# Designing a minibinder for a Nocardioides ring-hydroxylating dioxygenase subunit

The target is the phenylpropionate dioxygenase-like ring-hydroxylating dioxygenase large terminal subunit from Nocardioides, or possibly one domain of it.

Target sequence: MAEEANMGVSTLHQWFAGQQNMLPHAAAGFAGIFWEQIAQRVNARGWAGYLPTTHDEVFFLRAWLGFEELARSNDEVGETVRDLWHDVRFWLRCSIGRDLTVYESGGLVILLRGLWESLCSADPIQPELAQSLWAAAYSALREDQDSSQAAA

Starting binder: NTKEIKKELREMLDELEKEAKERLGEDAEEFDEKFEKLRKLIDEWSDDGEIDPKVIGKVFGFVLGVSAELQ

All structures and binding changes here are computed predictions, and none has been confirmed by measurement.

## Helix 2, the loop and helix 3

Round 1. Is the binder mutation K34R a gain-of-affinity substitution?

Result: No, predicted affinity is about unchanged. Lys34, on helix 2, forms a salt bridge with target Asp56, and arginine keeps both the charge and the bridge. The starting sequence remains the working design.

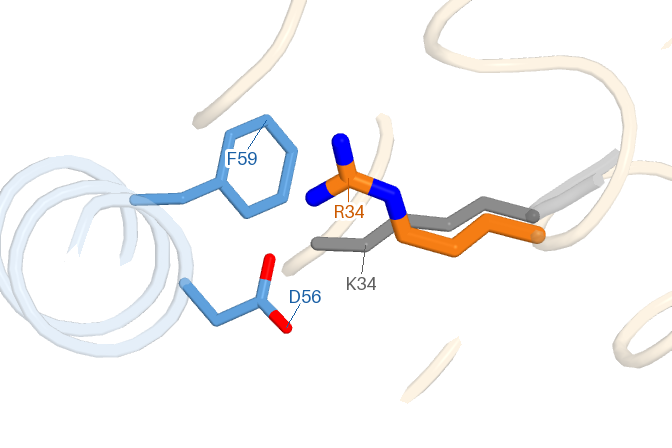
K34R beside target Asp56 and Phe59, with the old side chain gray, the new one orange and target residues blue. Each close-up shows one of several predicted models, with close polar atoms joined by dashes; some don't hold up in repeat predictions, and the text doesn't count them.

Round 2. Should I56Y be avoided?

Result: Yes, predicted binding drops sharply. Ile56, on helix 3, packs against target His25 and Ala26. Tyrosine trades His25 for target Met22, which binder Glu8 stops packing against. The ring may be too bulky here.

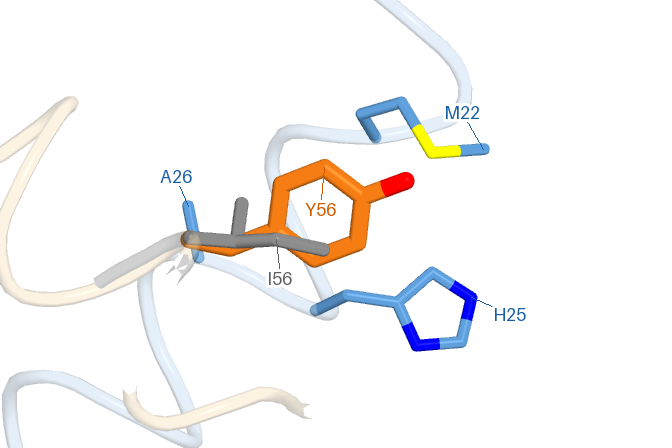
I56Y with target Met22, His25 and Ala26.

Round 3. Does P53A+G65Q reduce the binder's affinity?

Result: Yes, it reduces predicted affinity. On helix 3, Ala53 keeps proline's contact with target His25. Gly65 only grazes target Phe59 and Ala63, whereas glutamine packs on both and hydrogen-bonds to the Phe59 backbone. Binder Lys54 gains a salt bridge to target Glu36, but Lys34 loses its own. Neither mutation can be blamed individually.

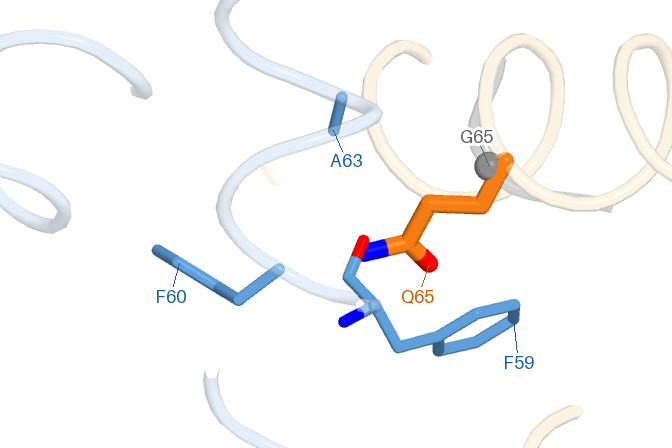
G65Q with target Phe59, Phe60 and Ala63.

Round 4. Assume I51P+G61A is introduced. Is binding predicted to drop?

Result: Yes, steeply. In the loop, proline gives up Ile51's packing on target His25. On helix 3, alanine presses against target Phe30, which Gly61 only brushes. Lost packing, crowding or both could be responsible.

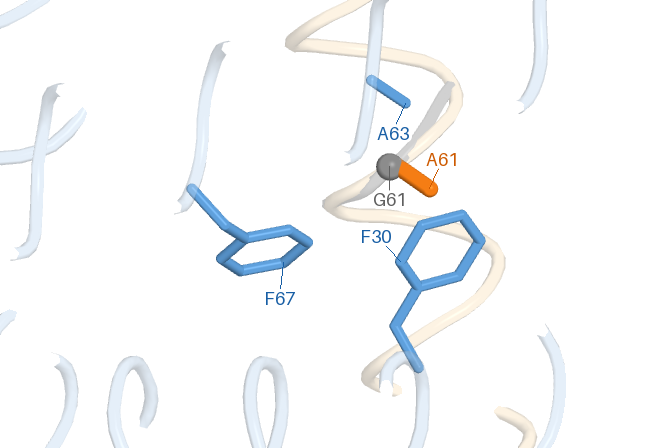
G61A with target Phe30, Ala63 and Phe67.

## Helix 1 and position 57 of helix 3

Round 5. Is the R23K variant's binding stronger or weaker?

Result: Neither; it is predicted to be about equal. Arg23, on helix 1, skims target Asn6, Met7 and Gly8, and lysine makes no lasting contact. This fringe seems to contribute little, and the working design keeps arginine.

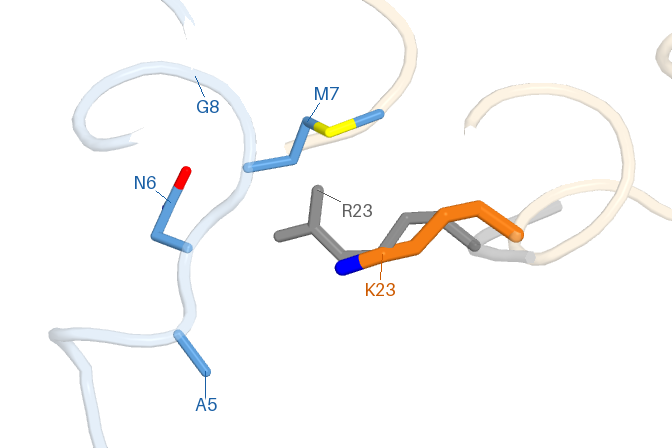
R23K near target Ala5, Asn6, Met7 and Gly8.

Round 6. Does G57A bring a gain in affinity?

Result: No, predicted affinity falls a long way. Gly57 lightly touches target Ala26, Gly29 and Phe30. Alanine packs on the last two, while binder Ile56 loses target His25 and the Lys34 salt bridge disappears. Glycine lets helices approach closely, so even one methyl group may act as a wedge.

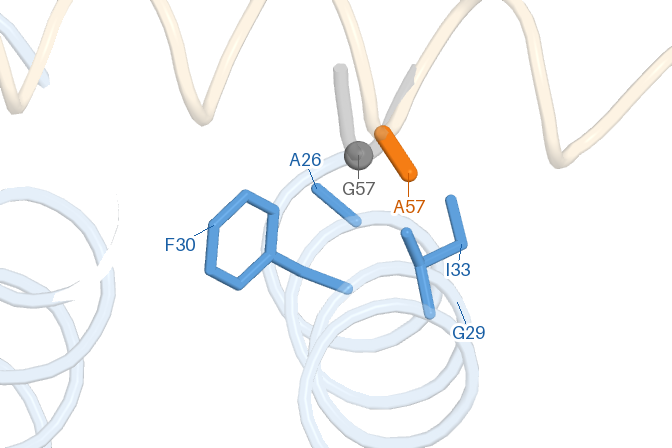
G57A with target Ala26, Gly29, Phe30 and Ile33.

Round 7. Is E8Y a mutation to avoid?

Result: Yes, modelled binding drops. Glu8, on helix 1, rests against target Met22. Tyrosine makes only glancing contact with target Gln19 and Met22, and binder Phe60 loses Gln19. The larger side chain apparently fits less well.

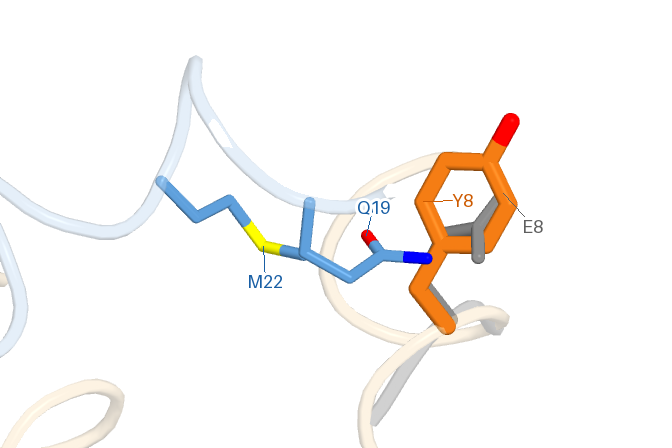
E8Y with target Gln19 and Met22.

## Around target Arg62

Round 8. Does E69R lower affinity for the target?

Result: Yes, by a large predicted margin. Glu69, at the end of helix 3, forms a salt bridge with target Arg62. Arginine finds no steady partner, and the Lys34 bridge also goes. Replacing an attraction with two like charges is a likely cause.

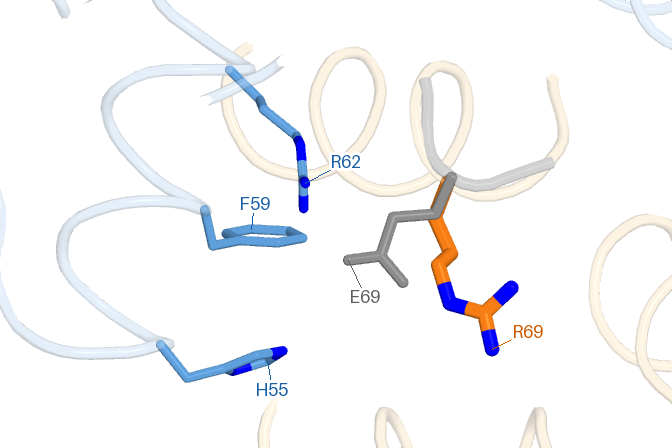
E69R with target His55, Phe59 and Arg62.

Round 9. Suppose E30Q+E69D is introduced. Is binding predicted to drop?

Result: No, it is predicted to stay level. Gln30, on helix 2, loses glutamate's faint contact with target His55. Asp69 still pairs with target Arg62, suggesting that a shorter acid serves too. Neither mutation is kept.

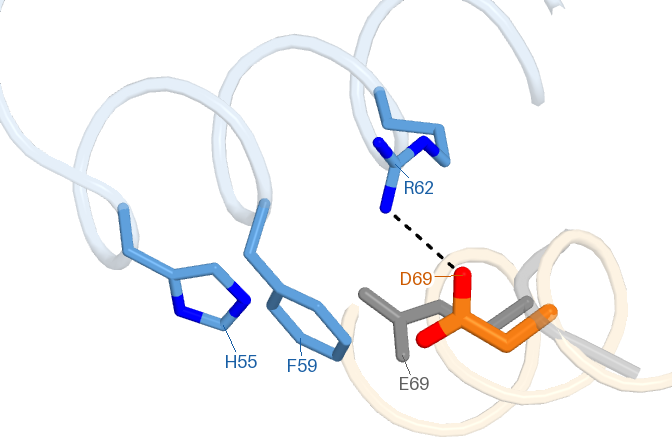
E69D with target His55, Phe59 and Arg62.

Round 10. Pick the word for the E69A variant's binding: stronger or weaker?

Result: Much weaker, as predicted. The variant has no reliably modelled position on the target, so its contacts are unknown. Alanine cannot form glutamate's bridge to target Arg62, and together with the previous two rounds this suggests that the negative charge is what matters.

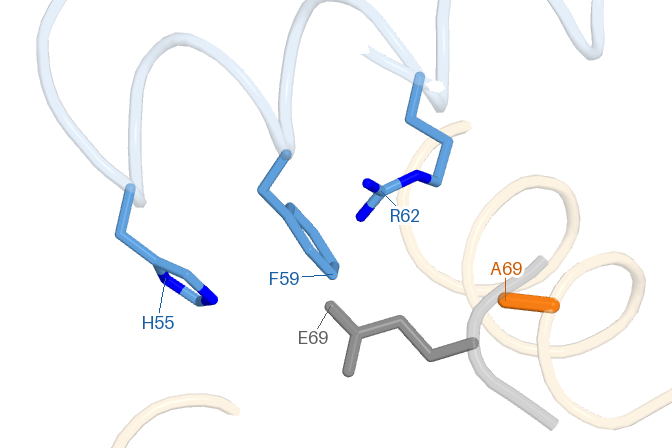
E69A laid onto the earlier design's pose, with target His55, Phe59 and Arg62.

## Near target Met22, Ile33 and Trp15

Round 11. Is E8L+K58R a gain-of-affinity pair?

Result: No, it reduces predicted affinity. Leu8 packs on target Met22 as glutamate does, and Arg58, on helix 3, packs on target Ile33 as lysine does. The contacts explain neither the loss nor which mutation causes it.

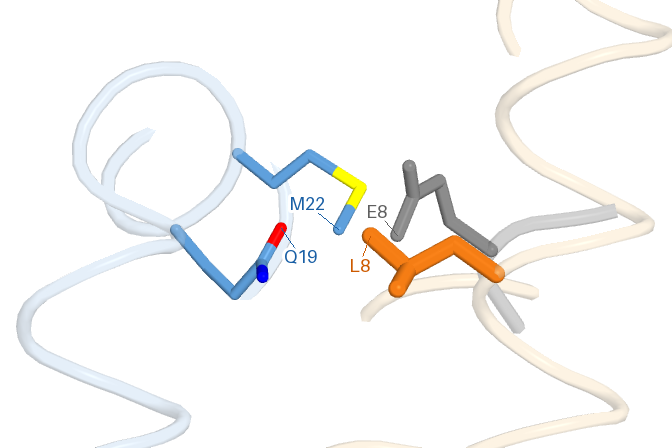
E8L with target Gln19 and Met22.

Round 12. Should E11D be avoided?

Result: Not necessarily; it is predicted to be neutral. Glu11, on helix 1, has no steady target contact, and aspartate just grazes target Trp15. The Lys34 salt bridge vanishes without evident cost, so it may be dispensable. The working design is still the starting sequence.

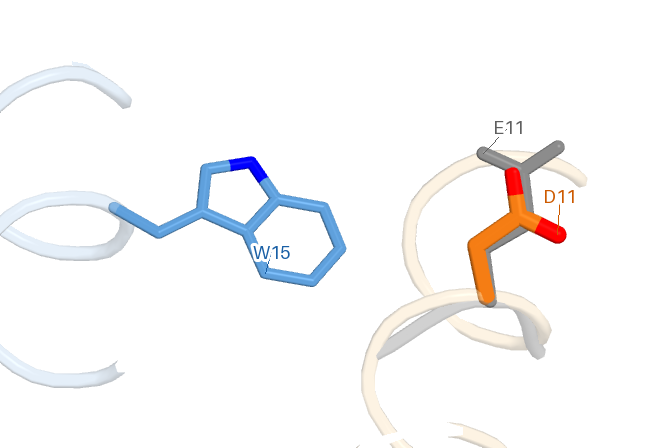
E11D beside target Trp15.

## Along helix 3 and the helices beside it

Round 13. Does G65V reduce the binder's affinity?

Result: No, it raises predicted affinity. Where glycine hardly reaches the target, valine packs against target Phe59, Arg62 and Ala63, and binder Lys34 also settles onto Phe59. Binder Ile56, Val66 and Ala68 lose their packing on target His25, Phe59 and Arg62, respectively.

A compact, nonpolar side chain probably fills spare room here. Round 3's glutamine is longer and polar, though its pairing with P53A clouds the comparison. G65V joins the working design.

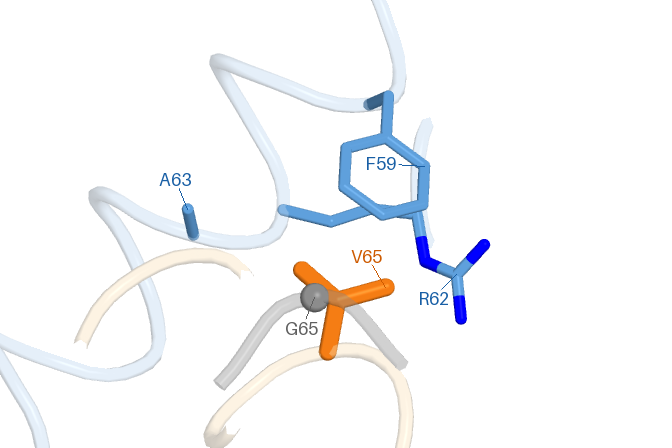
G65V with target Phe59, Arg62 and Ala63.

Round 14. Assume P53D+S67I is added. Is binding predicted to drop?

Result: No, it is predicted to rise. At the start of helix 3, Asp53 keeps proline's packing on target His25 and adds a hydrogen bond to it. Near the other end, Ser67 only skims target Leu12, whereas isoleucine packs on the nonpolar side chains of target Met7 and Trp15. Binder Ile56 also regains His25. Either mutation could supply the gain, and both enter the working design.

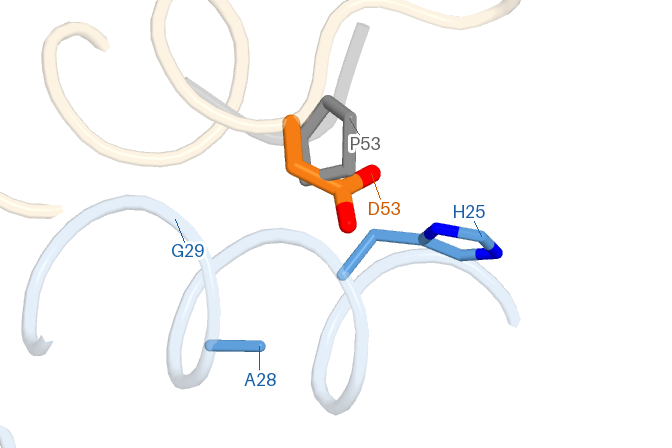
P53D with target His25, Ala28 and Gly29.

Round 15. Does E8Q+G61Q make binding stronger or weaker?

Result: Far weaker, in the prediction. Glu8 only brushes target Gln19 and Met22 in the working design, while Gln8 hydrogen-bonds to target Gln19 and Asn21 and packs on Met22. Gln61 pushes against target Phe30 and Phe60, and binder Lys34, Ile56 and Phe60 each lose some packing. Crowding at position 61 would fit round 4 as well, but neither round isolates it.

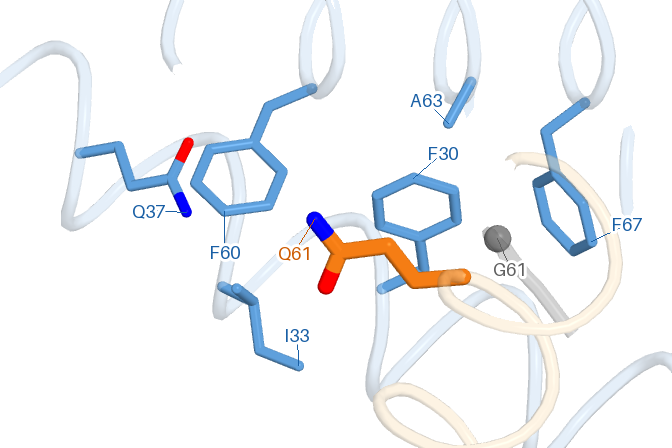
G61Q with target Phe30, Ile33, Gln37, Phe60, Ala63 and Phe67.

Round 16. Is E15R+K34R a gain-of-affinity pair?

Result: No, predicted affinity is about the same. On helix 1, Arg15 lies against target Trp15 as glutamate does, despite the reversed charge. Arg34 keeps lysine's bridge to target Asp56 and its packing on Phe59. Neither mutation is carried forward.

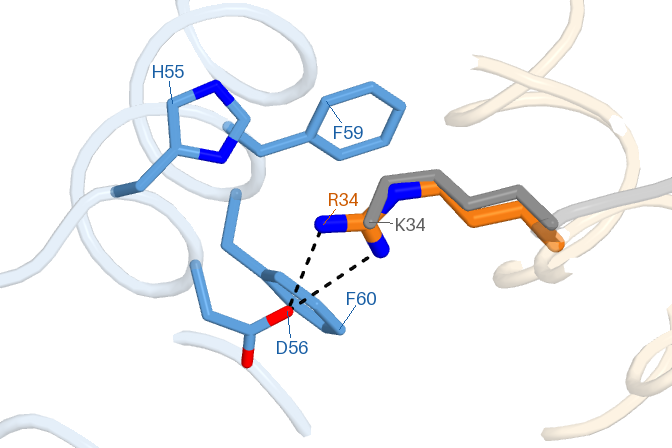
K34R with target His55, Asp56, Phe59 and Phe60.

## The whole interface

The best design overall is round 14's, carrying P53D+G65V+S67I. It is predicted to bind far better than the start, with a confidently modelled interface.

Final binder: NTKEIKKELREMLDELEKEAKERLGEDAEEFDEKFEKLRKLIDEWSDDGEIDDKVIGKVFGFVLVVIAELQ

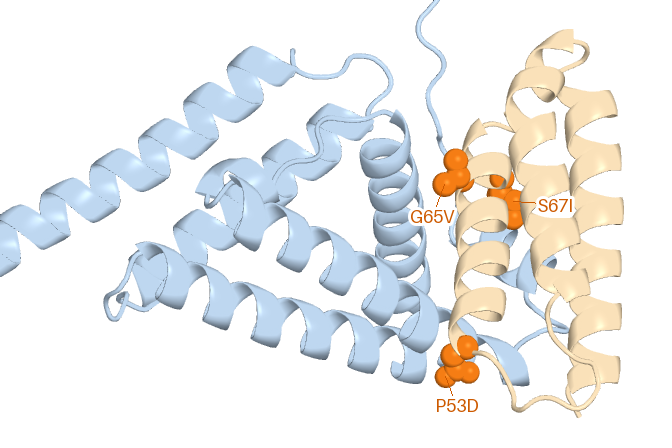
The final complex, with the target pale blue, the binder pale orange and side chains that differ from the start as orange spheres.

The predictions favor a largely nonpolar face on binder helix 3. Phe60, Val63 and Leu64, never mutated here, gather around target Phe16, while Ile5 and Leu9 on helix 1 cover target Met22. Ile56 suits the patch at target Met22, His25 and Ala26, and Val65 suits target Phe59 and Ala63. Asp53 at target His25 and Ile67 at target Met7 and Trp15 are favored as a pair.

Binder position 69 calls for an acid facing target Arg62, whereas position 34 accepts lysine or arginine opposite target Asp56. The predictions also favor keeping Gly57 and, on less direct evidence, Gly61 and Ile51. They argue against tyrosine at 8 or 56, alanine or arginine at 69, and added bulk where helix 3 runs closest to target Phe30.